# Editing a nanobody against a NIPSNAP family protein

The target was a NIPSNAP family protein from Rhodobacterales.

Target sequence: MLTCIIQYQIAHHKRAQFQTYARMWGEAIPRNGAELRGYFAPHEGSATLGYGIYDIPSLAEYEAYRARLAQDPLARAAFDLARDEQLLIREDRTFLHRIDRA

Starting nanobody, numbered sequentially rather than by an antibody scheme: QVQLQESGGGLVQAGDSLRLSCTTSGSLFLFNAVGWFRQAPGEEREFGASINFFGSTDYADSVKGRFTISRDNAKNTVYLQMNSLKAEDTAVYYCAAHLRFSGELSEDADYWGQGTQVTVSS

All structures and binding effects described here were predicted by computation, and none was measured.

1. In comparison to the starting design, the binder carrying F53V and F101S showed a large loss of predicted affinity. Phe53 in CDR2 had rested against the target's Arg66, Leu69 and Ala70, while Phe101 in CDR3 had met the target's Trp25, Phe79 and Glu91, with a backbone hydrogen bond to the last. The mutant could not be placed reliably on the target. Removing two rings probably cost too much packing, though their shares could not be separated.

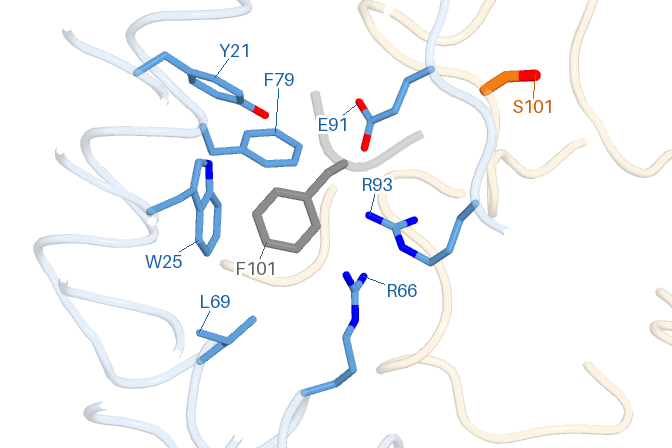
F101S laid onto the earlier pose, with the old side chain in gray, the new one in orange and target residues, including Trp25, Phe79 and Glu91, in blue. These views use one predicted model apiece and draw its polar contacts as dashes; the text follows the consensus of the predictions, so the two can differ.

2. Applied to the starting binder, F54D was predicted to be highly detrimental to binding. Phe54 in CDR2 had lain against the target's Ala70, Ala75, Arg76 and Phe79, its backbone hydrogen-bonded to Arg76. With aspartate, no convincing complex formed. A small, charged side chain was presumably a poor match for this largely nonpolar patch, even with an arginine nearby.

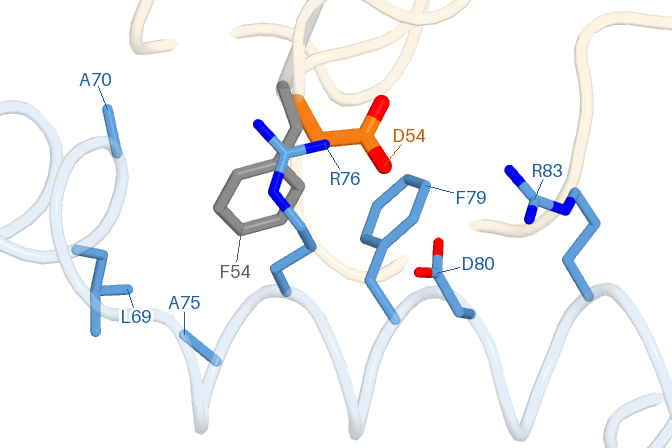
F54D laid onto the earlier pose, near target residues Ala70, Ala75, Arg76 and Phe79.

3. L99F likely made the binder neither tighter nor looser, and it was not kept. Leu99 in CDR3 had only grazed the target's Arg93, and Phe99 made a backbone hydrogen bond to that residue. Such a bond needs no ring, so the extra bulk apparently found little to do.

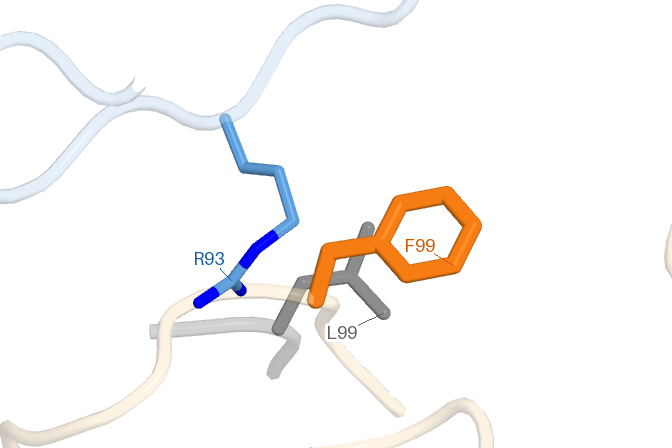
L99F beside the target's Arg93.

4. In the model, F53P with R100K seemed strongly unfavorable to binding. The binder's Phe53 had covered the target helix at Arg66, Leu69 and Ala70, and Arg100 in CDR3 had touched the target's Glu91. The mutant had no dependable binding position. Proline removes the aromatic ring and constrains the backbone, which made it the likelier culprit, but neither edit was tested alone.

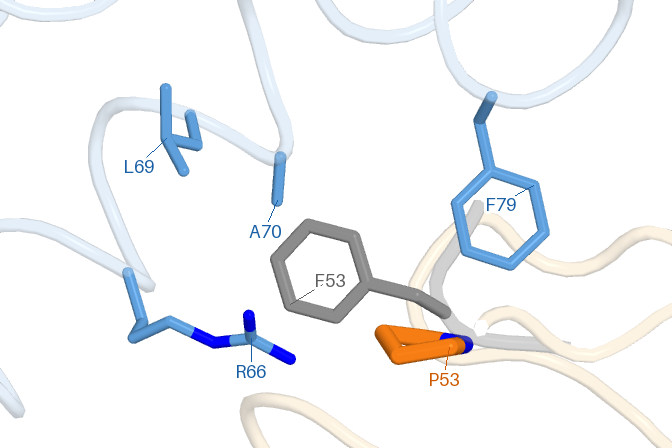
F53P laid onto the earlier pose, with target residues Arg66, Leu69, Ala70 and Phe79.

5. With F54Y, the binder's predicted hold on the target loosened sharply. Only a hydroxyl had been added to the ring that sat among the target's Ala70, Ala75, Arg76 and Phe79, yet the complex became too uncertain to interpret. The site may have had neither room nor a hydrogen-bonding partner for a polar tip.

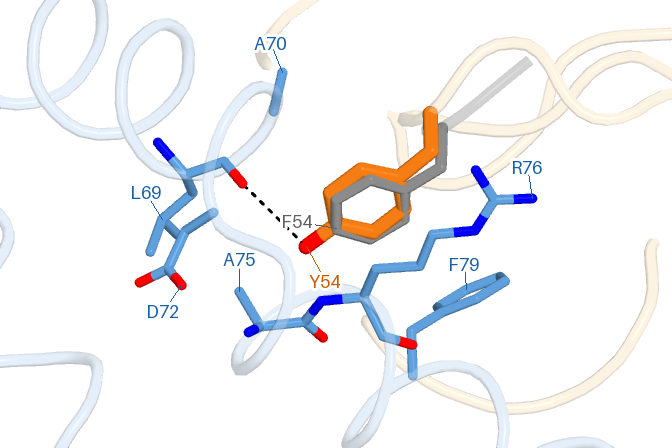
F54Y among target residues Ala70, Asp72, Ala75, Arg76 and Phe79.

6. F29G with F54Q was a large computed loss for binding. Phe29 in CDR1 had leaned on the target's Arg66, Ala67 and Ala70, next to the patch covered by the binder's Phe54. Without those rings, the mutant found no clear place on the target. Glycine may have slackened CDR1, while the result with glutamine was consistent with a need for a nonpolar ring at binder position 54. Either edit could have been responsible.

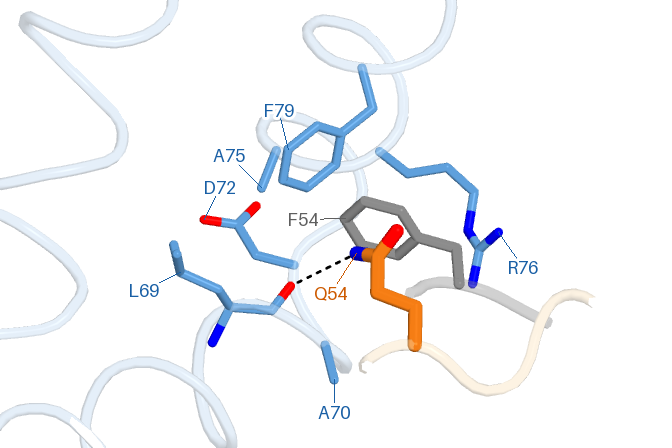
F54Q with target residues Ala70, Ala75, Arg76 and Phe79.

7. Compared with the starting design, the binder carrying F29L and L30F showed a gain in predicted affinity, and it became the working design. In CDR1, Leu29 kept the backbone hydrogen bond to the target's Arg66 and the contact with Ala67, but gave up packing against Arg66 and Ala70. The binder's Phe30 met the target's Tyr62 and Glu63, as leucine had, while its Phe101 lost contact with the target's Phe79. An aromatic ring may have suited Tyr62 better, but the contacts did not clearly explain the gain, and the credit belonged to the pair.

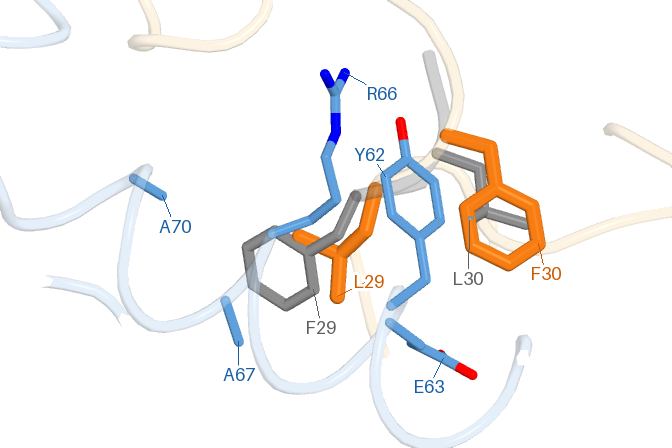
F29L and L30F along target residues Tyr62, Glu63, Arg66, Ala67 and Ala70.

8. Applied to the working design, F30A and F53P were predicted to be severely detrimental to binding. The binder's Phe30 had covered the target's Tyr62 and Glu63, and its Phe53 by now reached the target's Phe79 as well as Arg66, Leu69 and Ala70. No trustworthy complex remained, plausibly because two supports along one helix had gone at once.

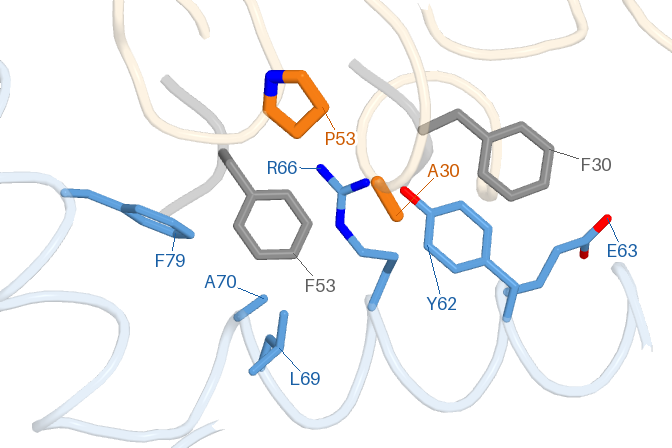
F53P and F30A with target residues Tyr62, Glu63, Arg66, Leu69 and Phe79.

9. N52F likely left the binder about as tight as the working design, and it was set aside. Asn52 in CDR2 had just brushed the target's Phe79 and Arg83. The new ring settled against Phe79, which the binder's Phe101 also touched again, and the binder's Ser56 moved its hydrogen bond from the target's Arg76 to Arg83. There seemed to be room for a ring here, but the added packing brought no evident advantage.

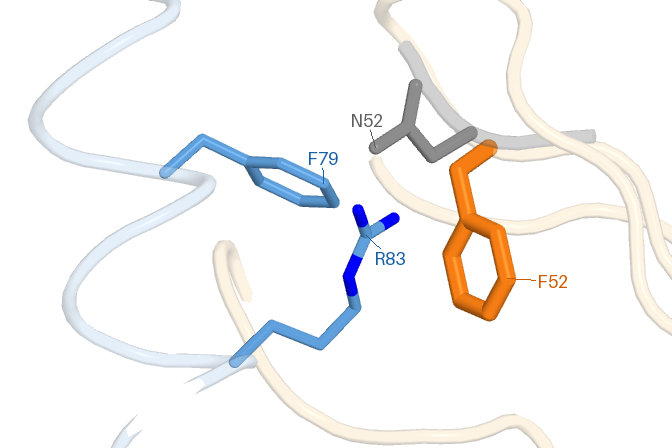
N52F beside the target's Phe79 and Arg83.

10. Placed in the working design, F53Y seemed unfavorable to modelled binding. The binder's Tyr53 stayed against the target's Arg66, Leu69 and Ala70 and added hydrogen bonds to the backbone of Arg66 and Ala70, but it lost the contact with Phe79. A helical backbone is already largely hydrogen-bonded, so the new bonds may not have repaid the lost packing and the cost of stripping water from the hydroxyl.

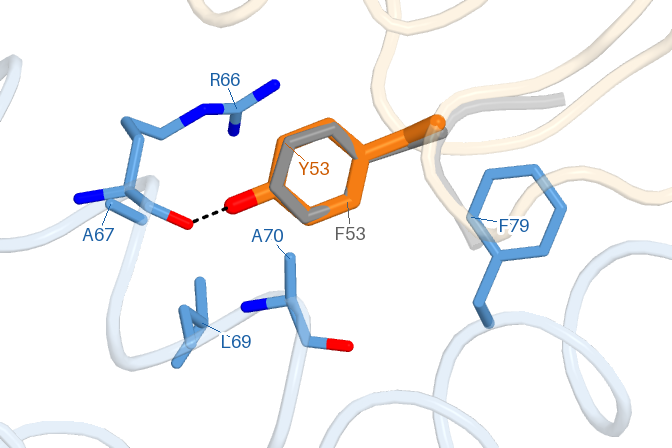
F53Y with target residues Arg66, Leu69, Ala70 and Phe79.

11. With R100F, the binder's predicted hold on the target tightened, and the edit joined the working design. Arg100 in CDR3 had by this stage lain along the target's strand residues Asp92 and Arg93, hydrogen-bonding to the backbone of Arg93. Phenylalanine kept the packing without that bond. The contacts gave no obvious reason for the gain, although arginine's long side chain may have been awkward beside another arginine.

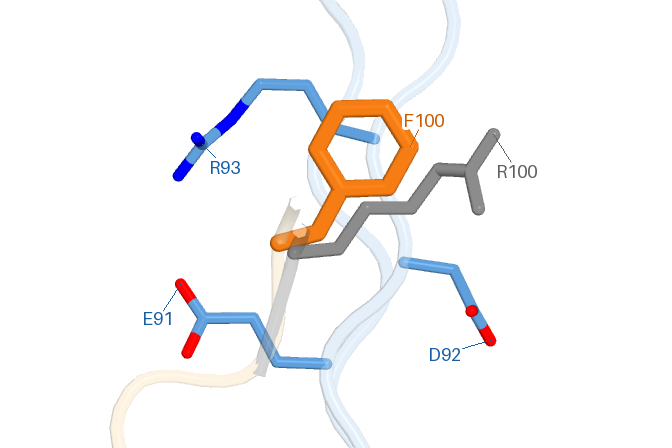
R100F against the target's Glu91, Asp92 and Arg93.

12. S102D was a predicted loss for binding. Ser102 in CDR3 had touched the target's Phe79 and hydrogen-bonded to its Glu91 through both backbone and side chain. Aspartate stayed against Phe79 and found a hydrogen bond to the target's Tyr21, but it lost the bonds to Glu91 and brought a negative charge close to that glutamate. Repulsion and the lost bonds probably outweighed the new one.

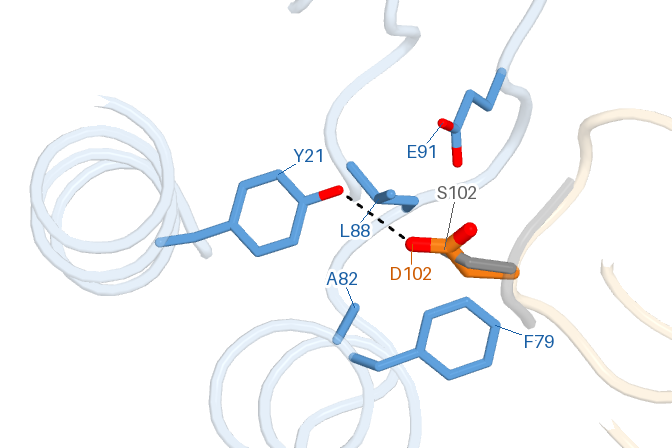
S102D among target residues Tyr21, Phe79 and Glu91.

13. In comparison to the working design, the binder carrying F100K showed essentially no change in predicted affinity, so Phe100 stayed. Lysine gave up the ring's contact with the target's Arg93, but remained against Asp92 and formed a salt bridge with it. The trade appeared even, perhaps because salt bridges near solvent often contribute little. It also suggested that positive charge alone had not been arginine's drawback at this position.

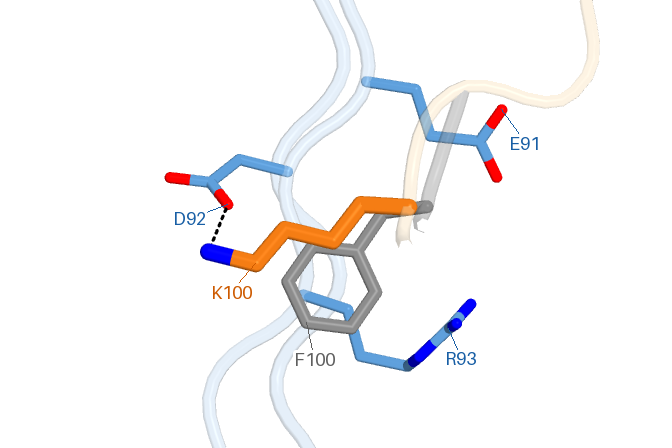
F100K beside the target's Glu91, Asp92 and Arg93.

14. Applied to this binder, F101Y was predicted to be neutral for binding, and it was not carried forward. In the working design, Phe101 lay against the target's Leu88, Ile89 and Arg90, a different set of partners from those at the start. Tyrosine kept Leu88 and Arg90, lost Ile89 and hydrogen-bonded to the backbone of Leu88. Here the polar bond seemed to offset the lost packing.

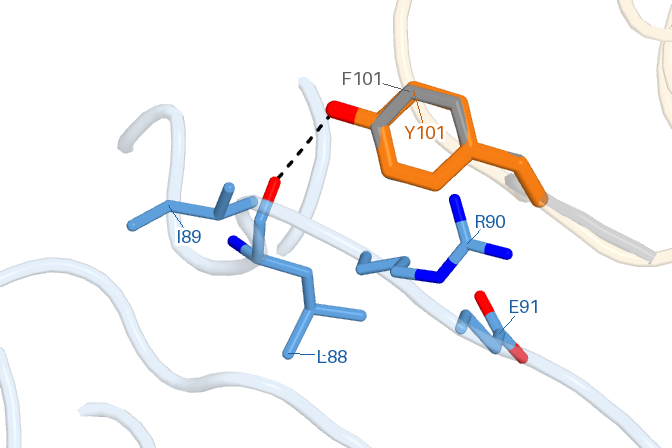
F101Y with target residues Leu88, Ile89, Arg90 and Glu91.

15. F53Y with F100L likely made the binder looser than the working design. Its Tyr53 again bonded to the backbone of the target's Arg66 and Ala70 and lost Phe79, while its Leu100 touched the target's Asp92 and Arg93 as phenylalanine had. Since F53Y had been unfavorable alone, it could account for the result, leaving the effect of leucine unresolved.

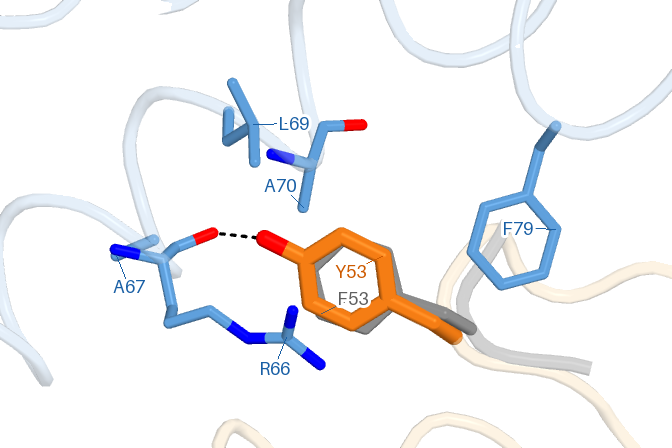
F53Y near target residues Arg66, Leu69, Ala70 and Phe79.

16. When placed in the working design, N32Y seemed strongly unfavorable to computed binding. Asn32 in CDR1 had hydrogen-bonded to the target's Arg66 while touching its Phe79, thereby spanning two helices. The mutant could not be positioned with any certainty. Tyrosine was probably too large for that space and unable to reproduce the amide's bond.

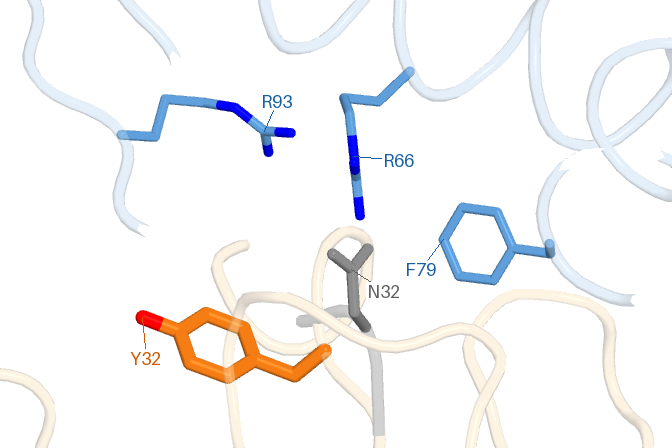
N32Y laid onto the earlier pose, with target residues Arg66, Phe79 and Arg93.

17. With F100S, the binder's predicted hold tightened, and the edit was kept. Ser100 in CDR3 still touched the target's Asp92 and Arg93, and it restored the hydrogen bond to the backbone of Arg93. The binder's Phe30 and Leu99 also gained backbone hydrogen bonds to that arginine. The small side chain may have let CDR1 and CDR3 close around Arg93 in a way that the bulkier residues had not.

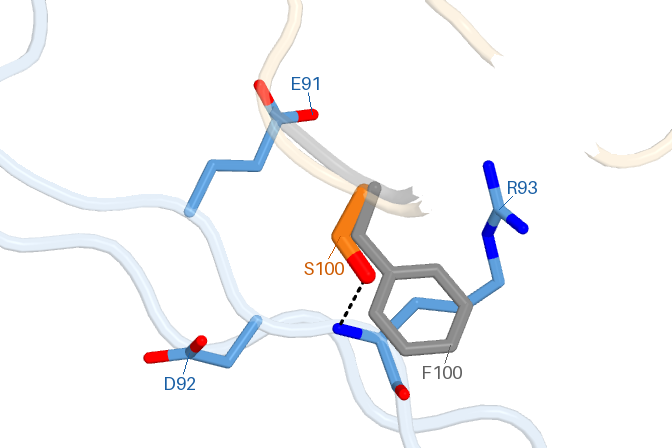
F100S against the target's Glu91, Asp92 and Arg93.

That last mutant was the best design overall. It differed from the start by F29L, L30F and R100S, and it was predicted to bind far better.

Final sequence: QVQLQESGGGLVQAGDSLRLSCTTSGSLLFFNAVGWFRQAPGEEREFGASINFFGSTDYADSVKGRFTISRDNAKNTVYLQMNSLKAEDTAVYYCAAHLSFSGELSEDADYWGQGTQVTVSS

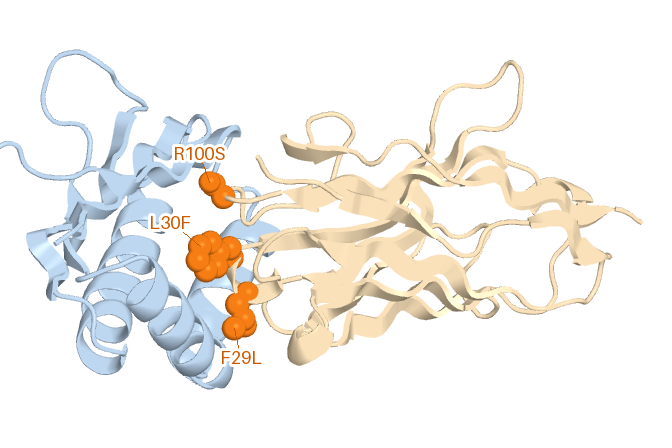
The final complex, with the target in pale blue, the binder in pale orange and the side chains changed by F29L, L30F and R100S as orange spheres.

On the target's helices, the predictions favored nonpolar rings from the binder: Phe53 against Arg66, Leu69, Ala70 and Phe79, and Phe54 against Ala70, Ala75, Arg76 and Phe79. Every mutant that altered either ring fared worse, even with tyrosine. In CDR1, they favored the compact, hydrogen-bonding Asn32 between the target's Arg66 and Phe79, along with the pairing of Leu29 and Phe30.

Along the target's strand, they favored small hydroxyl side chains flanking an aromatic one in CDR3: Ser100 bonded to the backbone of the target's Arg93, phenylalanine or tyrosine at 101 against its Leu88 and Arg90, and Ser102 bonded to its Glu91. Phenylalanine at binder position 52 or 99 added no clear benefit. The changes to avoid in the binder were polar or smaller replacements at 53 and 54, a bulky ring at 32, and a negative charge at 102 beside the target's Glu91.